# A nanobody against a Cytophaga Fe-S cluster formation protein

The target is an Fe-S cluster formation protein from Cytophaga, possibly a single domain of it.

Target sequence: MPAFHQSILPLSITQLALNQIAFIKATKNIPEGYGLRVGVRGSGCSGTSFVLGFDQKKDGDNEYLVEGLPVYIEKKHVLYVAGVELDYEDSEEVTGFIFNTDAPA

The site combines a nonpolar patch, partly on a helix, with neighboring loops and the C-terminal tail. The binder is a 115-residue nanobody with three binding loops, CDR1 to CDR3.

Starting design: QVQLQESGGGLVQAGGSLRLSCAVSGIIVSRRNMYWYRQAPGKQRELVAIILKNGRAYYADSAKGRFTISRDNTKNTVYLQMDNLKPEDTAVYYCNAKVRLREYWGQGTQVTVSS

Backbone model:
């Protein structure tokens, strides 16, 4: 069989984050065929924030497959999410998804 | 202490080439993502290129096919090769690193492209 070409995901998603995404998808009424949308909001100047949600594929998206989960990223957002890590934190001070862009000192 | 120092800017005619350098001390360029930004007079600063710690590069649409980001890990230096320069590329170019909750910036190097 010929090998299939797959797009290389521009960001990393930790196993903790994948587990939480799967849990939410399984326990909420997320329609079949929806995948994870990762993007940015704002102009990219200041106040730019990461956006995470469930959505259908749209025109202008790159599509990726991560352990069976479709992941959609608008082509114009790829530069801004490249090299970011999507993690999940469940501690006494922070609960939720975290986007890491830095390395330890 | 972390220091980033850009060099290699100057005046060049449209269609020409320049190679910018960012000499880095206090952090290891191969262990983090490194960025080039630019800011034209009267405009907001914009991201031009990123090189990830794994070596993969990404570019703004305005730079694709003309600019190449690279690094020399033995010199701890990041480069931006700029080919087929246009007057619209005129800007101060900054290299940048993001470490924990801090961002480090160089002082910038001026690139001026004449028609």
């Amino acid at each position: 069989m010929p090998a299939f070409h797959q797009s290389i995901l521009p960001l990393s998603i930790t196993q903790l984050a994948l587990n939480q995404i799967a849990f939410i998808k399984a326990t909420k009424n997320i329609p079949e065929g929806y995948g994870l949308r990762v993007g940015v909001r704002g102009s990219g100047c200041s106040g730019t924030s990461f956006v995470l949600g469930f959505d259908q594929k749209k025109d202008g998206d790159n599509e990726y497959l991560v352990e069976g989960l479709p992941v959609y990223i608008e082509k114009k957002h790829v530069l801004y999410v490249a090299g970011v890590e999507l993690d999940y934190e469940d501690s006494e001070e922070v609960t939720g998804f975290i986007f890491n862009t830095d390395a330890p000192a | 202490q972390v220091q980033l120092q850009e060099s290699g800017g100057g005046l060049v005619q449209a269609g020409g080439s320049l190679r910018l350098s960012c000499a880095v001390s206090g952090i290891i360029v191969s262990r983090r993502n490194m960025y080039w930004y630019r800011q034209a007079p009267g405009k907001q600063r914009e991201l031009v290129a990123i090189i990830l710690k794994n070596g993969r590069a990404y570019y703004a649409d305005s730079a694709k096919g003309r600019f190449t980001i690279s690094r020399d890990n033995t010199k701890n230096t990041v480069y931006l090769q700029m080919d087929n320069l246009k007057p619209e590329d005129t800007a101060v170019y900054y290299c940048n690193a993001k470490v924990r909750l801090r961002e480090y910036w160089g002082q910038g190097t001026q690139v001026t492209v004449s028609s």

Numbering runs sequentially along each chain rather than by an antibody scheme. All structures and binding effects here are computed, and none is measured. Each variant makes one change to the best design so far and is compared with it.

## The CDR2 face and CDR3

Problem: Binder Tyr58, in CDR2, rests against target Pro10, Val78 and Ala82. What follows from changing Tyr58 to Asp?

Solution: The variant scores far below the starting design and has no reliable pose. A short, charged side chain probably cannot cover this nonpolar patch.

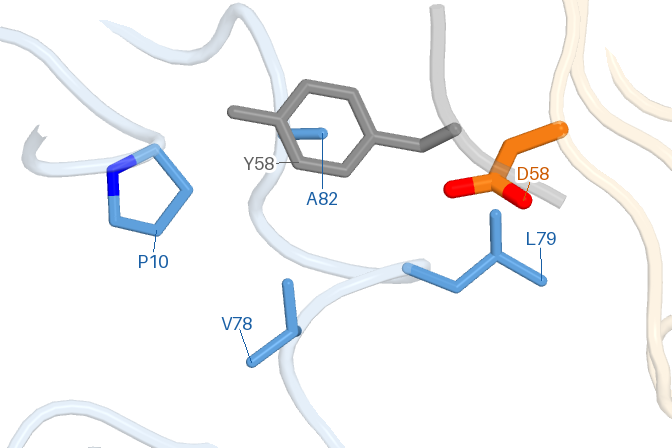
Tyr58 to Asp near target Pro10, Val78, Leu79 and Ala82, with the old side chain gray, the new one orange and target residues blue. Each close-up shows one of several predicted models, with close polar atoms joined by dashes; only those that persist from model to model count as bonds in the text.

Problem: Binder Lys98, in CDR3, only grazes target Thr101, Asp102 and Ala103. How does Lys98 to His fare?

Solution: It scores far below the start, and its placement is uncertain. Such light contacts hardly explain the drop, though lysine's reach or positive charge may matter.

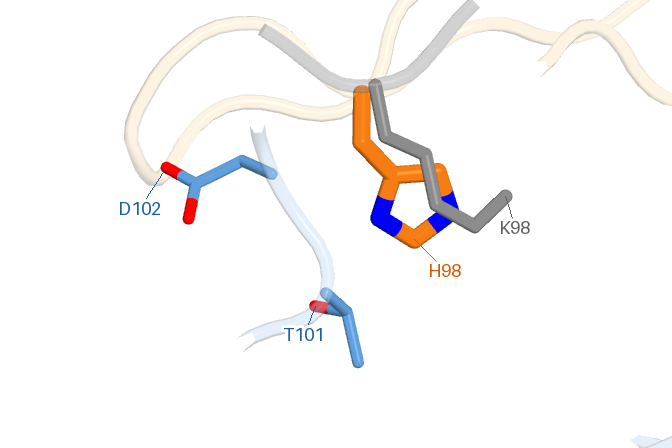
Lys98 to His beside target Thr101 and Asp102.

Problem: What does Tyr58 to Met do where the binder meets target Pro10, Val78 and Ala82?

Solution: The score falls far below the start, with no dependable binding arrangement. Methionine is nonpolar yet fares poorly, like aspartate, suggesting that the patch favors a broad ring.

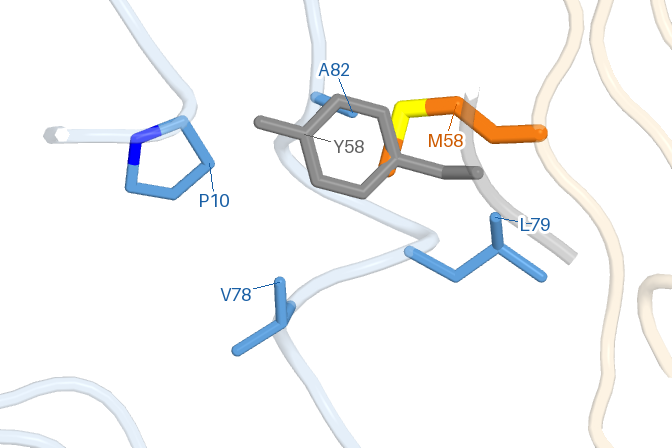
Tyr58 to Met near target Pro10, Val78, Leu79 and Ala82.

Problem: Binder Arg100, in CDR3, hydrogen-bonds through backbone atoms with target Asp102 and Ala103. What comes of Arg100 to Phe?

Solution: This variant scores below the start and cannot be placed with confidence. Backbone bonds could in principle survive the change, so the listed contacts leave the decline unexplained.

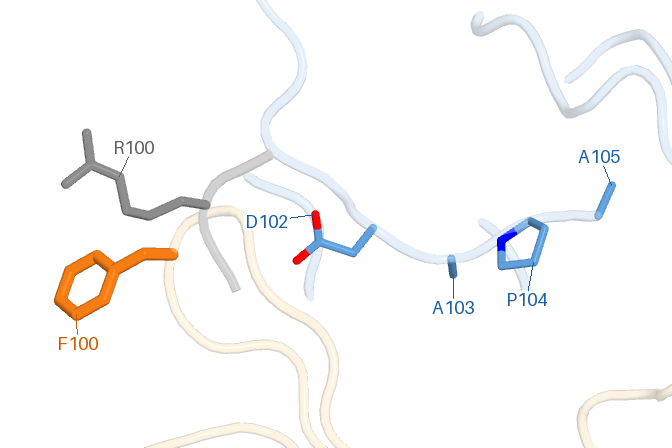
Arg100 to Phe alongside target Asp102, Ala103, Pro104 and Ala105.

Problem: Binder Ile50, in CDR2, lies against target Leu79. How does Ile50 to Met compare?

Solution: It lands far below the start, without a trustworthy pose. Compact, branched isoleucine may fit the leucine more snugly than flexible methionine does.

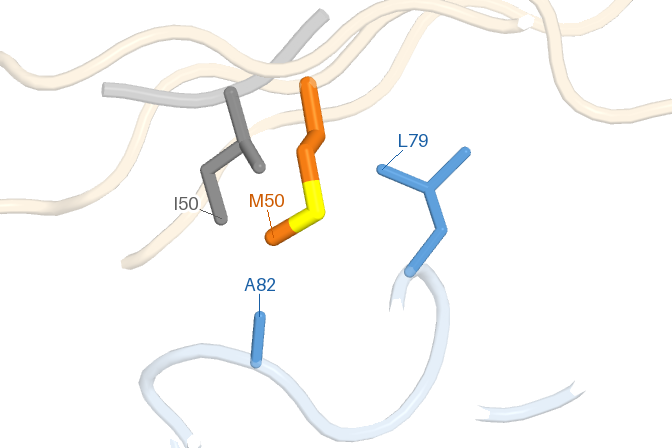
Ile50 to Met near target Leu79 and Ala82.

## Along the target's C-terminal tail

Problem: Binder Arg31, in CDR1, just brushes target Ala103. What is the effect of Arg31 to Glu?

Solution: The variant scores about level with the start and is not kept. Glu31 makes no lasting target contact, while binder Lys53 gains a hydrogen bond to the backbone of target Ala103. Tolerance of a charge reversal suggests that side chain 31 contributes little.

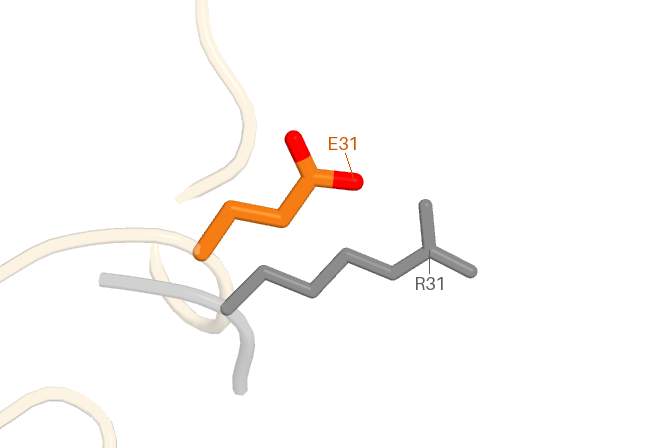
Arg31 to Glu, with no target residue near enough to be drawn.

Problem: Binder Lys98 sits at the fringe of target Thr101, Asp102 and Ala103. What happens with Lys98 to Asn?

Solution: The result is far below the start, and no convincing pose emerges. Asparagine, like histidine, is shorter than lysine and lacks its dependable positive charge, so either property could be important.

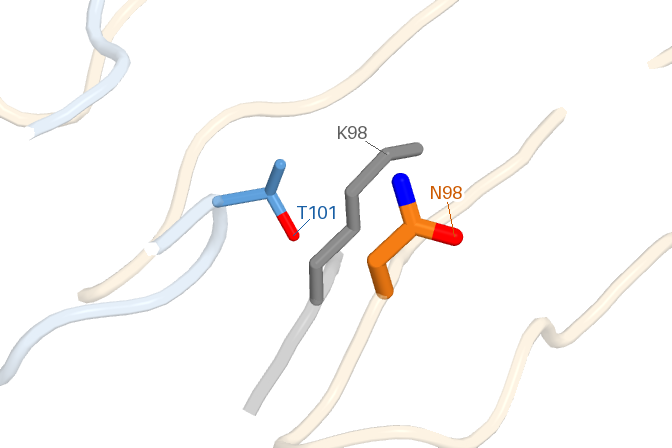
Lys98 to Asn beside target Thr101.

Problem: Given binder Arg100's backbone-mediated bonds with target Asp102 and Ala103, how does Arg100 to Gly perform?

Solution: It scores far below the start, leaving the docking unresolved. Besides losing the charge, glycine may loosen CDR3, which could explain a larger drop than with phenylalanine.

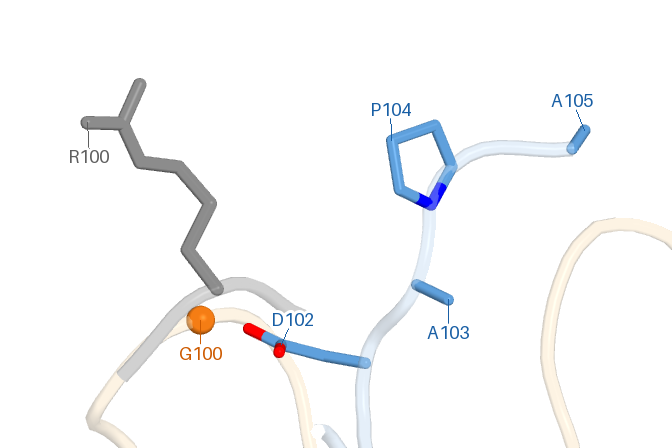
Arg100 to Gly alongside target Asp102, Ala103, Pro104 and Ala105.

## Where the three loops meet the target

Problem: Binder Asn33, in CDR1, hydrogen-bonds to the backbone of target Gly83. What does Asn33 to Tyr bring?

Solution: The variant ends up far below the start, with no credible placement. Tyrosine is probably too long for a position so close to the target's backbone.

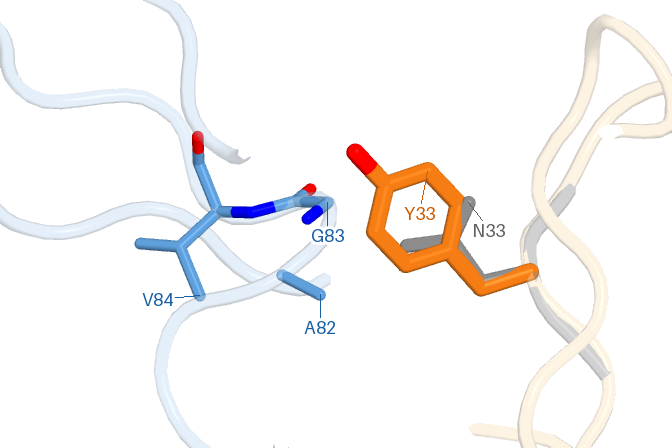
Asn33 to Tyr, laid onto the earlier design's pose, near target Ala82, Gly83 and Val84.

Problem: Binder Arg56, in CDR2, leans on target Ile8. How does Arg56 to Tyr turn out?

Solution: It scores far below the start, and the model cannot settle on a pose. A ring could also pack against isoleucine, so this contact does not explain the loss.

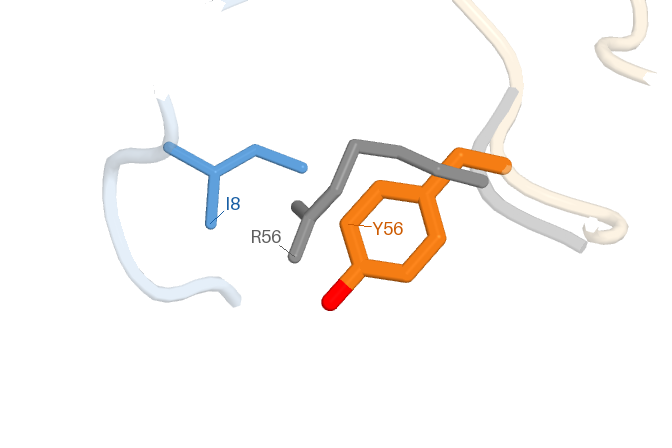
Arg56 to Tyr beside target Ile8.

Problem: What results from Arg100 to Tyr, where the binder forms backbone-mediated bonds with target Asp102 and Ala103?

Solution: The score is below the start, and the pose is doubtful. Tyrosine fares much like phenylalanine, hinting that bulk cannot replace arginine's charge.

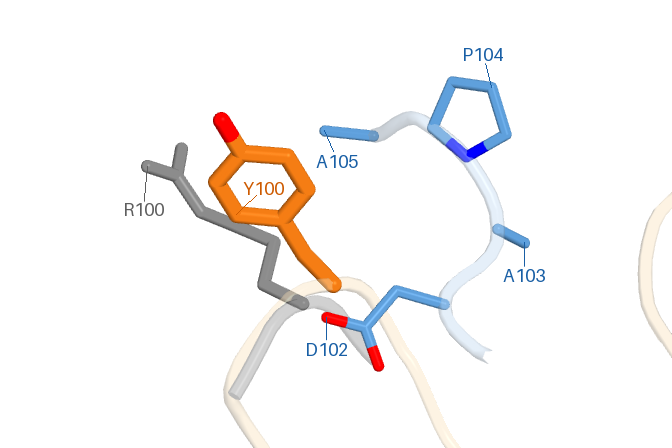
Arg100 to Tyr alongside target Asp102, Ala103, Pro104 and Ala105.

Problem: Binder Lys53, in CDR2, has no consistent target contact in the starting design. What follows from Lys53 to Trp?

Solution: This variant scores above the start and becomes the best design so far. Trp53 packs against target Asp102, Ala103 and Pro104, its broad ring probably giving the tail a surface to rest on.

The pose also shifts. Binder Arg31 gains a backbone-to-backbone hydrogen bond with target Ala103, and binder Arg32 packs against target Asp102 and forms a salt bridge with it. Meanwhile, binder Arg56 leaves target Ile8, and binder Tyr58 leaves target Pro10 and Val78.

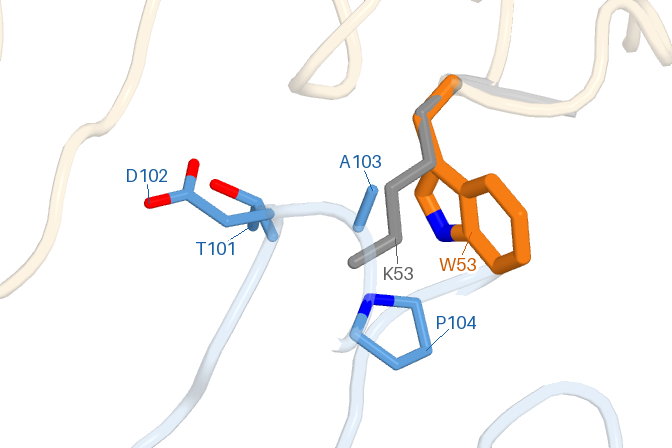
Lys53 to Trp, with the old binder laid onto the new pose, near target Thr101, Asp102, Ala103 and Pro104.

## The Gly83 loop, the tail and the Glu89 region

Problem: In the Trp53 design, binder Asn33 still bonds to the backbone of target Gly83. It also packs on target Thr101 and shares a backbone hydrogen bond with it. How does Asn33 to Tyr fare here?

Solution: It scores far below the best design so far and lacks a reliable pose. The space between Gly83 and Thr101 seems too tight for tyrosine.

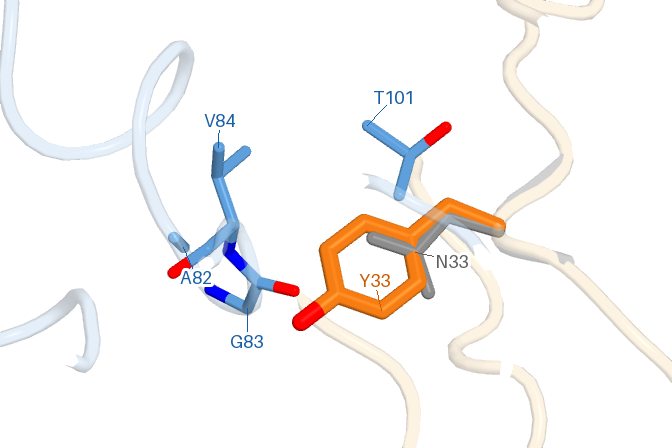
Asn33 to Tyr, laid onto the earlier design's pose, near target Ala82, Gly83, Val84 and Thr101.

Problem: Binder Arg100 now forms salt bridges with target Glu89 and Glu93. What does Arg100 to Tyr do in this setting?

Solution: The variant falls far below the Trp53 design, with its placement unclear. Neutral tyrosine cannot form salt bridges, which may be why the change costs more than before.

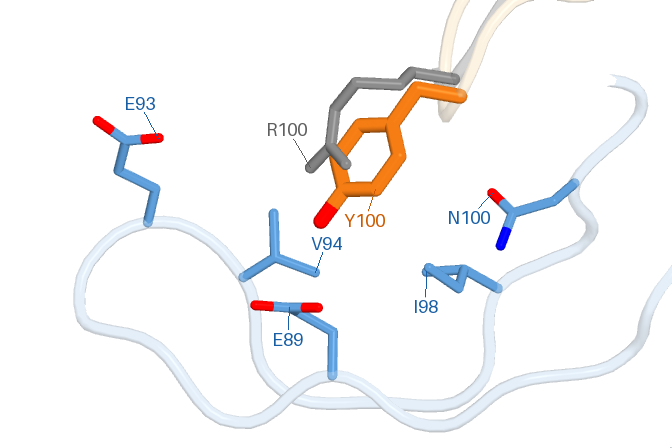
Arg100 to Tyr near target Glu89, Glu93 and Val94.

Problem: Binder Trp53 lies against target Asp102, Ala103 and Pro104. What comes of Trp53 to Phe?

Solution: The score drops far below the best design so far, and no dependable pose is found. Being aromatic is apparently not enough, and tryptophan's larger surface or its ring NH may be needed.

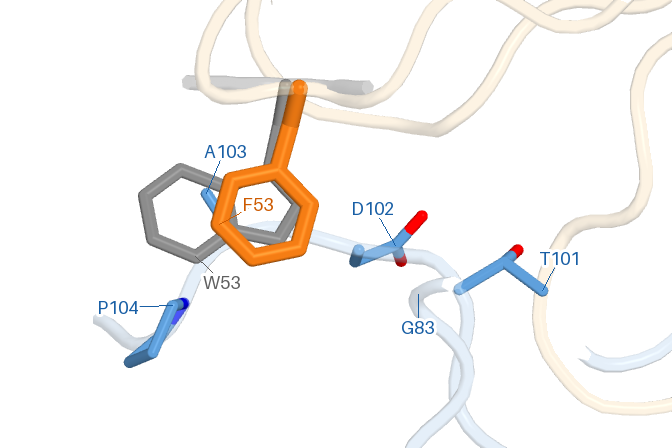
Trp53 to Phe near target Gly83, Asp102, Ala103 and Pro104.

Problem: With binder Arg100 paired to target Glu89 and Glu93, what is the effect of Arg100 to Asp?

Solution: It scores far below the Trp53 design and yields no convincing complex. Aspartate would remove both salt bridges and probably repel the glutamates. Every replacement tried here gives up the positive charge, and every one loses ground.

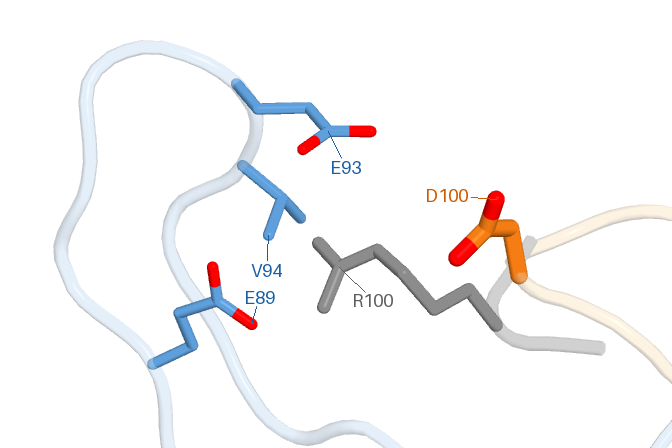
Arg100 to Asp, laid onto the earlier design's pose, near target Glu89, Glu93 and Val94.

Problem: Binder Lys98 now has a backbone-mediated hydrogen bond with target Thr101. How does Lys98 to Arg compare?

Solution: Scoring above the best design so far, this variant takes its place. Arg98 keeps the Thr101 bond, adds a hydrogen bond to the backbone of target Thr48 and packs on target Phe50. Unlike histidine and asparagine, arginine preserves length and charge, and its flat tip likely suits both a backbone oxygen and an aromatic ring.

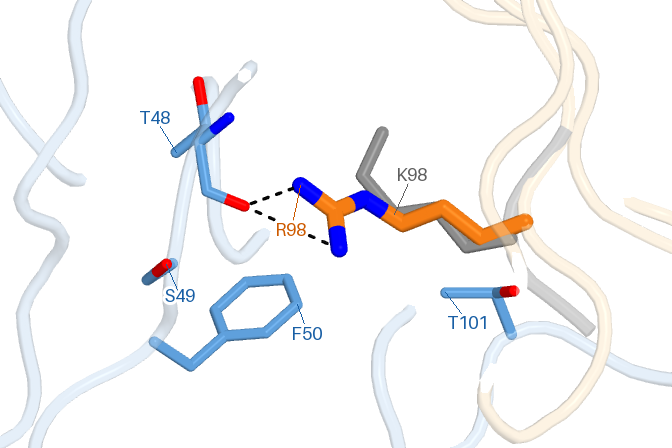
Lys98 to Arg near target Thr48, Ser49, Phe50 and Thr101.

Problem: In the design carrying Trp53 and Arg98, binder Asn33 hydrogen-bonds with target Gly83 and Thr101 and packs on the latter. What happens with Asn33 to His?

Solution: The variant scores above the best design so far and is kept. His33 retains those contacts, adds packing on Gly83 and gains another hydrogen bond to the backbone of Thr101. Elsewhere, binder Tyr59 comes to rest on target Met1. Histidine's small polar ring plausibly fills a space that tyrosine overfills.

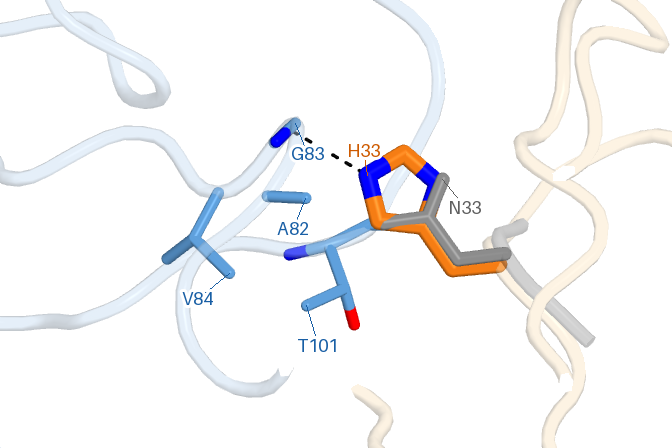
Asn33 to His near target Ala82, Gly83, Val84 and Thr101.

## The whole interface

The best design overall carries Lys53 to Trp, Lys98 to Arg and Asn33 to His. It scores far above the start, and its interface is predicted with confidence.

Final design: QVQLQESGGGLVQAGGSLRLSCAVSGIIVSRRHMYWYRQAPGKQRELVAIILWNGRAYYADSAKGRFTISRDNTKNTVYLQMDNLKPEDTAVYYCNARVRLREYWGQGTQVTVSS

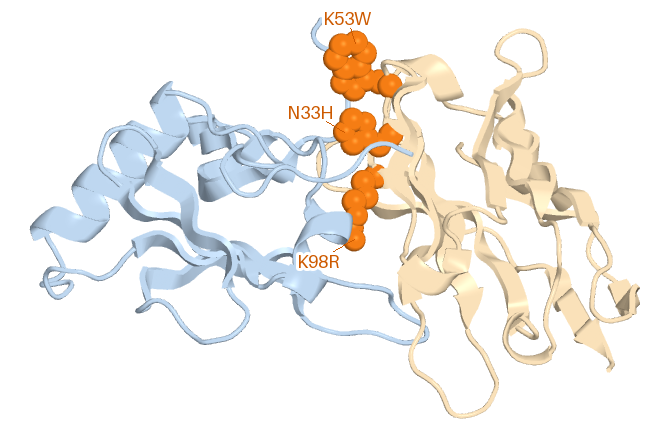
The final complex, with the target pale blue, the binder pale orange and the side chains that differ from the start as orange spheres.

## What this target wants from a binder

Along the target's tail, the predictions favor tryptophan at binder position 53, covering Asp102 to Pro104, with binder Arg32 pairing with Asp102. At binder position 33, they favor a compact hydrogen-bonding ring between target Gly83 and Thr101. In CDR3 they favor two arginines, with Arg98 reaching target Thr48 and Phe50, and Arg100 bridging target Glu89 and Glu93.

Nonpolar packing completes the modelled interface, with binder Ile50 on target Leu79 and binder Tyr58 on target Phe4 and Ala82. Binder Leu47 meets target Leu79 and Tyr80, binder Leu52 meets target Gly83, and binder Arg45 meets target Gly44 and Cys45, although these three binder positions remain untested.

The predictions argue against tyrosine at binder position 33, phenylalanine at 53, shorter neutral side chains at 98 and loss of positive charge at 100. In the starting pose, they also disfavor methionine at 50, tyrosine at 56, and aspartate or methionine at 58.